A nanobody against a helix-hairpin-helix protein

The starting design is a nanobody (VHH) that rests mainly on its CDR2 and CDR3 loops against the target, a helix-hairpin-helix DNA-binding motif class 1 domain-containing protein from an Acidobacteriota bacterium.

Target: MDNLSIARLFANIGDLLELKGENTFKIRAYRAAADIIGHASEPFAELNTEELLAIPGIGKAIAEKIREIAETGRLTFHQKLLGEFPTTILDLLHLQGVGPKTVALLYQGLGLGSIDELEIAATEGRLSSLPGLGPKKEQLILTAVARHRQGEGRPLRRTAT

Starting design: QVQLQESGGGLVQAGGSLRLSCKASGITVSDALMTWYRQAPGKERELVALIFTFGFTDTVDSVKGRFTISRDNVQNTVYLEMNNLKPEDTAVYYCNAIVARRGGSYWGQGTQVTVSS

A model of the two together, with the target as the first chain:
Amino acid sequence: MDNLSIARLFANIGDLLELKGENTFKIRAYRAAADIIGHASEPFAELNTEELLAIPGIGKAIAEKIREIAETGRLTFHQKLLGEFPTTILDLLHLQGVGPKTVALLYQGLGLGSIDELEIAATEGRLSSLPGLGPKKEQLILTAVARHRQGEGRPLRRTAT
Amino acid sequence: QVQLQESGGGLVQAGGSLRLSCKASGITVSDALMTWYRQAPGKERELVALIFTFGFTDTVDSVKGRFTISRDNVQNTVYLEMNNLKPEDTAVYYCNAIVARRGGSYWGQGTQVTVSS
């Protein structure tokens, strides 16, 4: 597994842990590791434990996970986290202005696990029925979907206003 | 049959504390978005606090630092711990559960909290 794939895997862990409301120090550790690995030129999968621990920002827990990925091609911790969510949940987390608490509200309150489902629900005005999610935030979510759709080449859904 | 039963309300002096309970049956509280709302006389029902299925919480600014939502998965119960109570906290407090697979929300009957000056 190359550095970019390992970095993406650790960034996904950080996002999923934040969605779960985990300790911020733990979340930052995974995000920092993703940044370090993603900008590195040496293949992290080829580094031994001692070499990994010598890198600033790479602690024992992260080094052990990098070794598991290098030895097995998979990470059990990541697979367990992904199993708690639909596979498209990370697409929602990548919407600009839509953070893990908002995604948790959308998923747990309306069962929305994809951008297509979110667009339909928001266009129908259903998001404002969720705790703490008013019409203003619903409109911000629609804007974020529109920006995402422009990056994909998809047309916007027509609004009722 | 989903049922939510609030308890723990009552009369308390300003600065006092209460702990509200919401016991659930017919659902598992760790599978639901659990929320406390309150409604003062003549006012709309308003959000107070919520706990997500994975355990993280959010509280509205007016009660932040004074109210804490939590749950006990063994007892299938959600709590609202209310400290430093003020007369403006006087309301009927409602427990709410949202389970996405069921397509709706469930409400308890409410418990009265009265804070005297």
């Amino acid at each position: 597994m190359d550095n970019l794939s390992i970095a993406r895997l650790f960034a996904n862990i950080g996002d999923l842990l934040e969605l779960k409301g985990e300790n911020t120090f733990k979340i930052r550790a995974y995000r920092a590791a993703a940044d370090i690995i993603g900008h590195a030129s040496e293949p992290f999968a080829e580094l031994n434990t001692e070499e990994l621990l010598a890198i600033p920002g790479i602690g024992k827990a992260i080094a052990e996970k990098i070794r598991e990925i290098a030895e097995t091609g998979r990470l059990t911790f990541h697979q367990k986290l992904l199993g708690e969510f639909p596979t498209t949940i990370l697409d929602l987390l990548h919407l600009q202005g839509v953070g893990p608490k908002t995604v948790a509200l959308l998923y747990q309150g309306l069962g929305l696990g994809s951008i297509d489902e979110l667009e339909i629900a928001a266009t129908e005005g259903r998001l404002s029925s969720l705790p703490g999610l008013g019409p203003k935030k619903e409109q911000l979510i629609l804007t974020a979907v529109a920006r995402h759709r422009q990056g994909e080449g998809r047309p916007l859904r027509r609004t009722a206003t | 049959q989903v049922q939510l039963q609030e308890s723990g309300g009552g009369l308390v002096q300003a600065g006092g504390s209460l702990r509200l309970s919401c016991k659930a049956s017919g659902i598992t509280v760790s599978d639901a978005l659990m929320t406390w709302y309150r409604q003062a006389p003549g006012k709309e029902r308003e959000l107070v606090a919520l706990i997500f299925t994975f355990g993280f919480t959010d509280t509205v600014d007016s009660v932040k630092g004074r109210f804490t939502i939590s749950r006990d998965n063994v007892q299938n119960t959600v709590y609202l711990e209310m400290n430093n109570l003020k007369p403006e906290d006087t309301a009927v407090y409602y427990c709410n559960a949202i389970v996405a697979r069921r397509g709706g929300s469930y409400w308890g009957q409410g418990t009265q909290v009265t804070v005297s000056s």

Numbering runs sequentially along each chain, without an antibody scheme. All structures and outcomes here are computed, and none has been measured.

In CDR2, the binder's Phe52 lies on the target's Ala104, Leu105 and Gln108, with Thr53, Phe54 and Phe56 also in contact. In CDR3, Ile98 and Ala100 meet the target's Gly109 and Leu110, while the binder's Leu33, Thr35 and Leu47 gather around target Pro131. This design is the first lead. Below, changed residues are always the binder's, and the residues they touch are the target's.

Round 1 changes leucine 50 to alanine, phenylalanine 54 to histidine and phenylalanine 56 to leucine. Leu50 grazes Pro131, Phe54 touches Phe85, and Phe56 covers Leu19 to Gly21, Lys101 and Ala104. Predicted binding goes down sharply. No reliable pose emerges, perhaps because so much nonpolar surface goes at once.

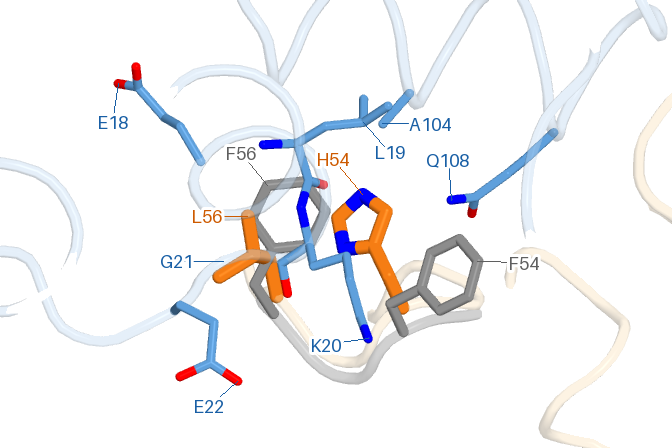
Binder His54 and Leu56 near target Glu18 to Glu22, with old side chains gray, new ones orange and target residues blue. Here and below, any dashes link polar atoms that lie close in one sampled model; a bond that most other predictions lack is treated as absent in the text.

Round 2 changes phenylalanine 56 to asparagine, isoleucine 98 to phenylalanine, arginine 102 to lysine and serine 105 to asparagine. Phe56 has its broad contact, Ile98 touches Gly109, and the other two have no steady partner. The substitutions enhance predicted affinity, and this becomes the current lead. Phe98 spreads across Gly109, Leu110 and Ser129 to Pro131, plausibly outweighing the retreat of Asn56 to Gly21 alone. Asn105 brushes Ser129 and Lys102 stays free. The binder's Phe54 leaves Phe85, gaining Leu19 and a backbone hydrogen bond to Gln108.

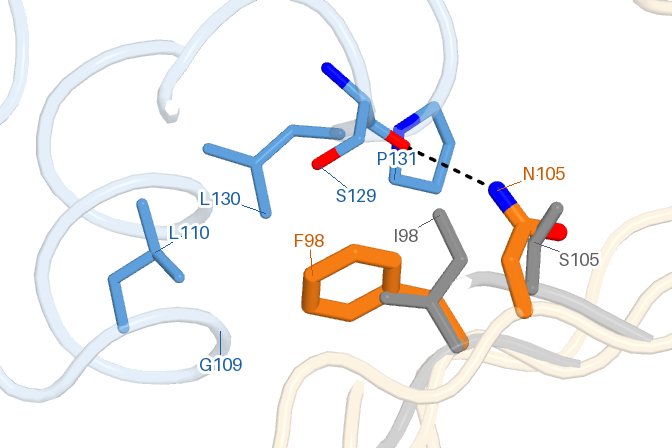
Binder Phe98 and Asn105 with target Gly109, Leu110 and Ser129 to Pro131.

Round 3 changes threonine 35 to methionine, leucine 50 to serine and phenylalanine 54 to isoleucine. Thr35 skims Pro131, Leu50 rests on it, and Phe54 meets Leu19, Lys20 and Gln108. The variant is expected to lose much affinity. It has no dependable pose; branched isoleucine may be a poor substitute for a flat ring.

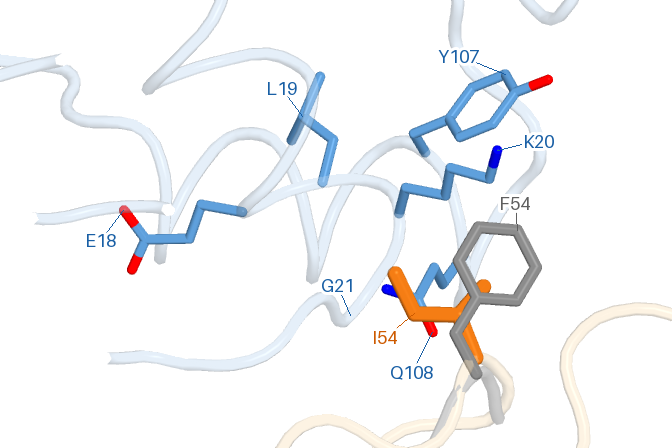
Binder Ile54 near target Glu18 to Gly21, Tyr107 and Gln108.

Round 4 changes leucine 33 to phenylalanine, phenylalanine 54 to tyrosine, asparagine 56 to leucine and phenylalanine 98 to asparagine. Leu33 touches Gly109 and Pro131, Phe54 lies between Lys20 and Gln108, Asn56 meets Gly21, and Phe98 spans Leu110 and Pro131. In the model, this form performs far worse than the current lead. No pose is convincing. Small, polar asparagine seems ill suited to the largely nonpolar patch under position 98.

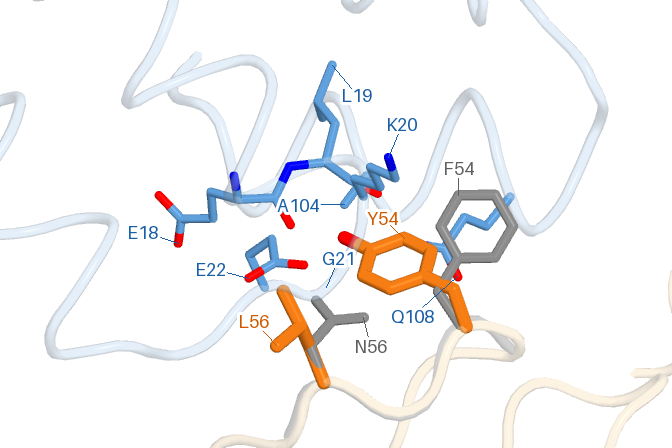
Binder Tyr54 and Leu56 near target Glu18 to Glu22 and Gln108.

Round 5 changes threonine 53 to valine, phenylalanine 98 to leucine and arginine 101 to histidine. Thr53 hydrogen-bonds to Gln108, Phe98 covers its patch, and Arg101 pairs backbones with Gly109 and touches Gly111. Carrying these, the nanobody is predicted to be a much stronger binder, and it takes the lead. Val53 keeps the backbone bond to Gln108 and lies against that residue, Leu98 holds Gly109 and Leu130, and His101 has no steady contact. The binder's Ala100 regains Leu110, and Phe54 returns to Phe85, losing its backbone bond. These contacts do not explain so large a gain.

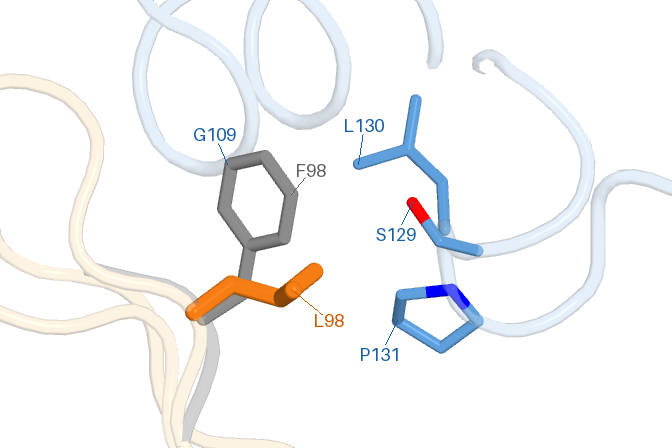
Binder Leu98 with target Gly109 and Ser129 to Pro131.

Round 6 changes phenylalanine 52 to leucine, leucine 98 to tyrosine and alanine 100 to methionine. Phe52 sits on Ala104, Leu105 and Gln108, Leu98 on Gly109 and Leu130, and Ala100 on Leu110. Modelled binding drops steeply. No credible pose remains, possibly because two larger side chains crowd CDR3.

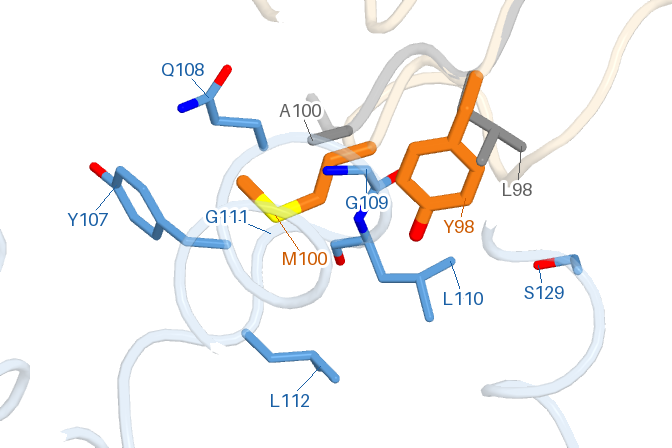
Binder Tyr98 and Met100 near target Tyr107 to Leu112 and Ser129.

Round 7 changes leucine 50 to phenylalanine, leucine 98 to threonine and valine 99 to asparagine. Leu50 touches Pro131, Leu98 touches Gly109 and Leu130, and Val99 grazes Gly109. The substitutions reduce predicted affinity. Phe50 adds Leu105 and Asn99 still grazes Gly109, but Thr98 only skims its neighbors, suggesting that it is too short to fill the patch.

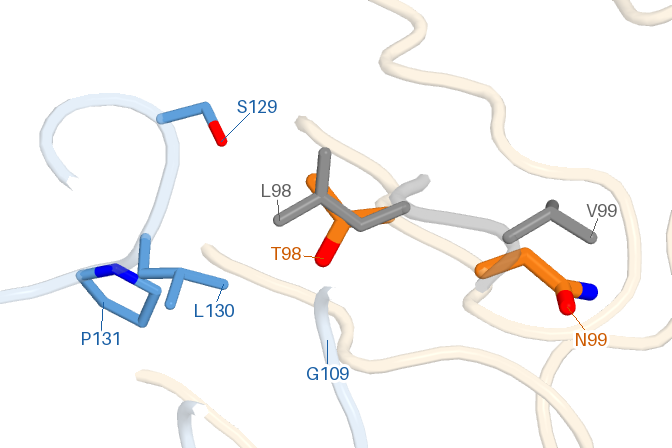
Binder Thr98 and Asn99 with target Gly109 and Ser129 to Pro131.

Round 8 changes leucine 50 to arginine, phenylalanine 54 to tryptophan and aspartate 58 to asparagine. Leu50 rests on Pro131, Phe54 meets Lys20, Phe85 and Gln108, and Asp58 forms a salt bridge with Lys101. The variant is predicted to lose affinity heavily. It docks differently, with Arg50 bonding to Tyr107 and the Glu84 backbone, Trp54 on Leu110, Arg126 and Leu130, and Asn58 unpartnered. Added bulk and the lost charge pair may both disfavor the earlier pose.

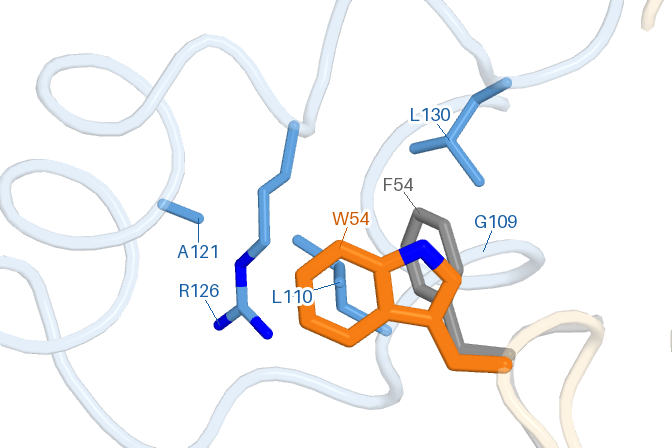
Binder Trp54 with target Gly109, Leu110, Arg126 and Leu130.

Round 9 changes leucine 50 to serine, phenylalanine 52 to glutamine and phenylalanine 54 to isoleucine. Leu50 touches Pro131, Phe52 covers Ala104, Leu105 and Gln108, and Phe54 meets Lys20, Phe85 and Gln108. This form is computed to perform far below the current lead. It finds no settled pose, plausibly because CDR2 gives up much of its nonpolar face.

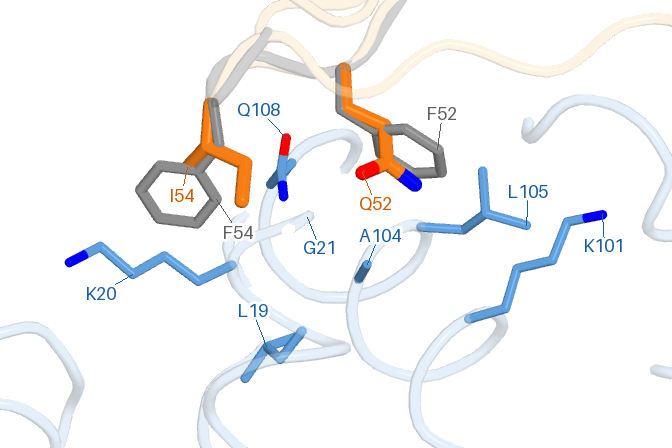
Binder Gln52 and Ile54 near target Lys20, Ala104, Leu105 and Gln108.

Round 10 changes leucine 50 to glutamine, phenylalanine 52 to leucine and leucine 98 to phenylalanine. Leu50 lies on Pro131, Phe52 on Ala104, Leu105 and Gln108, and Leu98 on Gly109 and Leu130. With these changes the design is a stronger binder by prediction, and becomes the current lead. Gln50 hydrogen-bonds to the Pro131 backbone, Leu52 keeps the ring's partners, and Phe98 covers Leu110 and Ser129 to Pro131. The binder's Phe54 trades Phe85 for Tyr107 and regains its backbone bond to Gln108, while Asn56 bonds to the Glu18 backbone. The new bonds may outweigh the binder's Leu33 and Leu47 leaving Pro131. Leu52 also appeared in round 6, so its effect seems to depend on the accompanying changes.

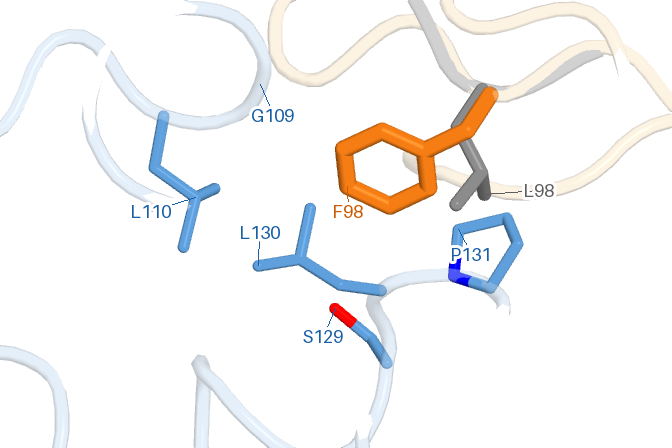
Binder Phe98 with target Gly109, Leu110 and Ser129 to Pro131.

Round 11 changes leucine 33 to tyrosine, phenylalanine 54 to leucine and phenylalanine 98 to leucine. Leu33 touches Gln108 and Gly109, Phe54 meets Lys20, Tyr107 and Gln108, and Phe98 spans Leu110 to Pro131. Predicted binding falls a long way. No trustworthy pose results. Leu98 served in an earlier lead, so suspicion falls more on crowding at 33 or the missing ring at 54.

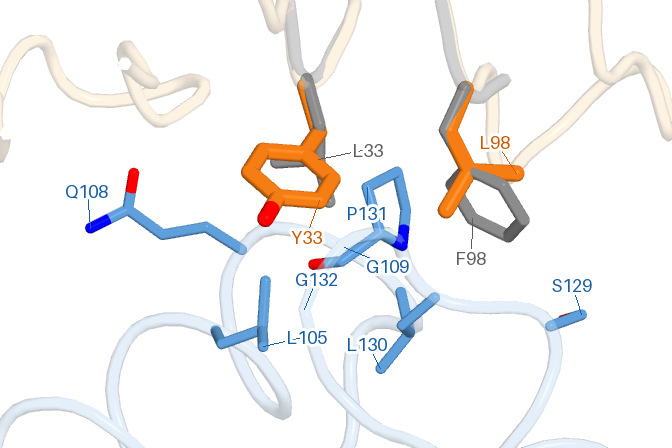
Binder Tyr33 and Leu98 near target Gln108, Gly109 and Ser129 to Gly132.

Round 12 changes leucine 52 to glycine, aspartate 58 to glutamate and asparagine 96 to arginine. Leu52 sits on Ala104, Leu105 and Gln108, Asp58 pairs with Lys101, and Asn96 brushes Pro131. The substitutions greatly reduce modelled affinity. The binder shifts: Gly52 only skims Gln108 and Gly109, Glu58 pairs with Arg126, and Arg96 has no steady partner. Removing the side chain at 52 probably takes away an anchor.

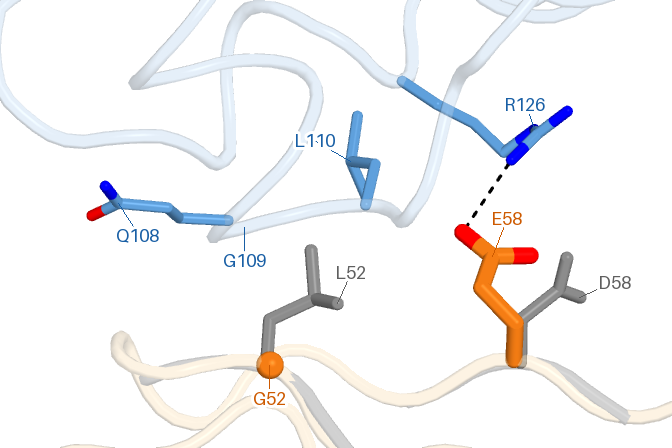
Binder Gly52 and Glu58 with target Gln108 to Leu110 and Arg126.

Round 13 changes glutamine 50 to arginine, phenylalanine 54 to tyrosine, phenylalanine 98 to methionine and alanine 100 to histidine. Gln50 bonds to Pro131, Phe54 meets Lys20, Tyr107 and Gln108, Phe98 covers its patch, and Ala100 grazes Gly109 and Leu110. The variant is expected to lose a great deal of affinity. With no reliable pose to inspect, the cause is unclear.

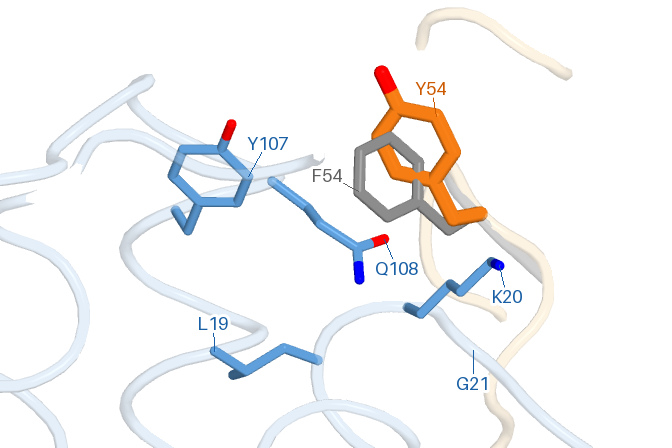
Binder Tyr54 near target Leu19 to Gly21, Tyr107 and Gln108.

Round 14 changes leucine 33 to methionine, glycine 55 to tyrosine and phenylalanine 98 to leucine. Leu33 touches Gln108 and Gly109, Gly55 has no steady contact, and Phe98 lies on Leu110 and Ser129 to Pro131. In prediction, this form performs far worse than the current lead. No pose holds up. Glycine allows unusual backbone angles, so replacing it may distort CDR2.

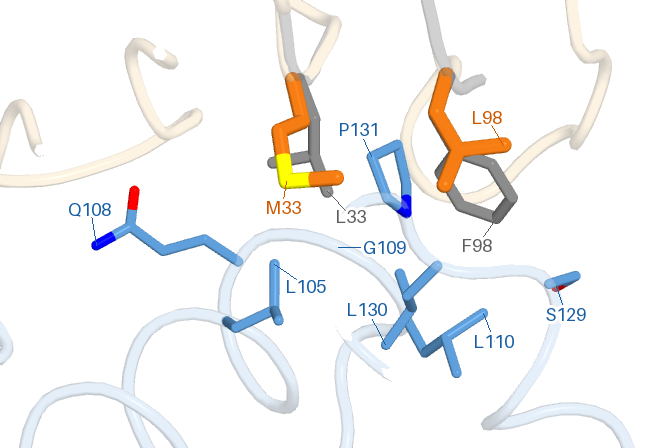
Binder Met33 and Leu98 near target Gln108 to Leu110 and Ser129 to Pro131.

Round 15 changes leucine 52 to phenylalanine, asparagine 56 to valine, aspartate 58 to tyrosine and phenylalanine 98 to alanine. Leu52 rests on Ala104, Leu105 and Gln108, Asn56 bonds to Glu18 and Gln108, Asp58 pairs with Lys101, and Phe98 fills its patch. So changed, the nanobody is predicted to be a much weaker binder. In a different pose, Phe52 slides toward Leu130 and Pro131, Tyr58 meets Pro131, Val56 grazes Gln108 and Ala98 grazes Leu110. Phe52 suited earlier leads, making the other changes likelier causes.

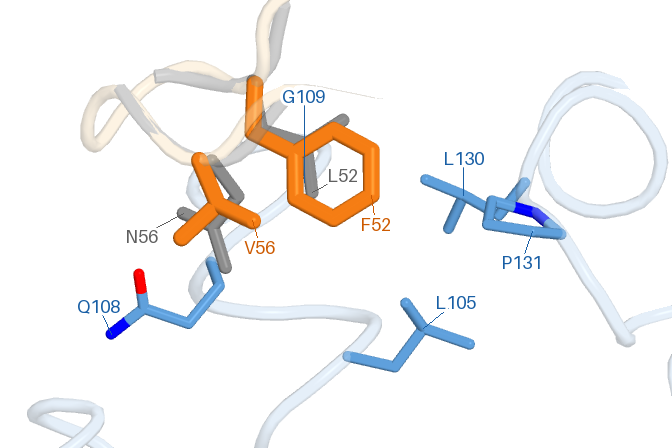
Binder Phe52 and Val56 with target Leu105, Gln108, Gly109, Leu130 and Pro131.

Round 16 changes leucine 52 to tyrosine, phenylalanine 54 to leucine and aspartate 58 to asparagine. Leu52 covers Ala104, Leu105 and Gln108, Phe54 meets Lys20, Tyr107 and Gln108, and Asp58 pairs with Lys101. Computed binding goes down sharply. The pose moves, with Tyr52 on Gly109, Leu130 and Pro131 and bonded to the Ser129 backbone, Leu54 holding only Gln108, and Asn58 free. Every shifted pose involves replacing Asp58, suggesting that its salt bridge helps orient the binder.

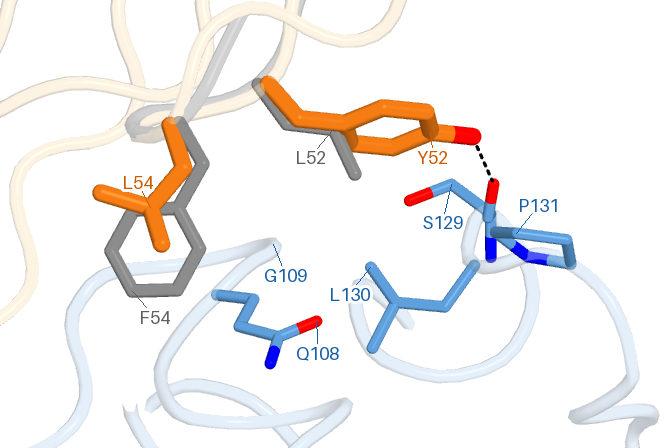
Binder Tyr52 and Leu54 with target Gln108, Gly109 and Ser129 to Pro131.

The best design is the round 10 lead, which accumulates the changes of rounds 2, 5 and 10. It is predicted to bind far better than the start, with a confidently modelled interface.

Final design: QVQLQESGGGLVQAGGSLRLSCKASGITVSDALMTWYRQAPGKERELVAQILVFGNTDTVDSVKGRFTISRDNVQNTVYLEMNNLKPEDTAVYYCNAFVAHKGGNYWGQGTQVTVSS

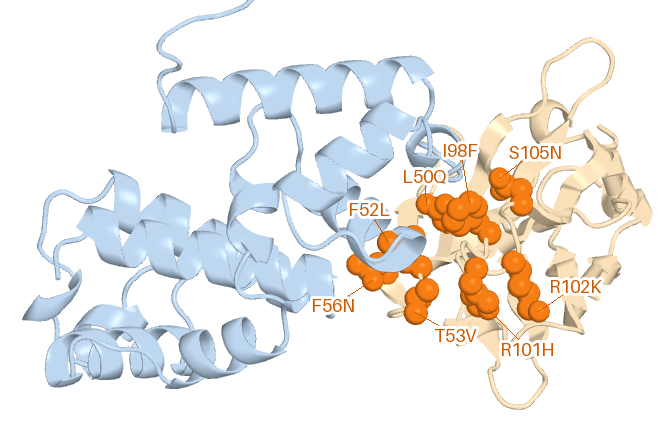
The final complex, with the target pale blue, the binder pale orange and side chains that differ from the start as orange spheres.

Since changes always came in groups, preferences at single positions are inferences. The predictions favor leucine or phenylalanine at binder position 52, against the target's Ala104, Leu105 and Gln108, and the same choice at 98, over the patch around target Gly109, Leu110, Leu130 and Pro131. They favor keeping the binder's Phe54, beside target Lys20 and Gln108, since every variant replacing it fares far worse. Target Gln108 is the hub, met also by the binder's Leu33, Val53 and Asn56.

Around this core, the predictions favor polar binder residues with specific target partners: Asp58 with Lys101, and Gln50, Asn56 and Asn105 with the backbones of Pro131, Glu18 and Ser129 respectively. They disfavor small or polar side chains at binder positions 52 and 98, tiny ones or arginine at 50, added bulk at 33, 55 or 100, and any tested replacement for Asp58.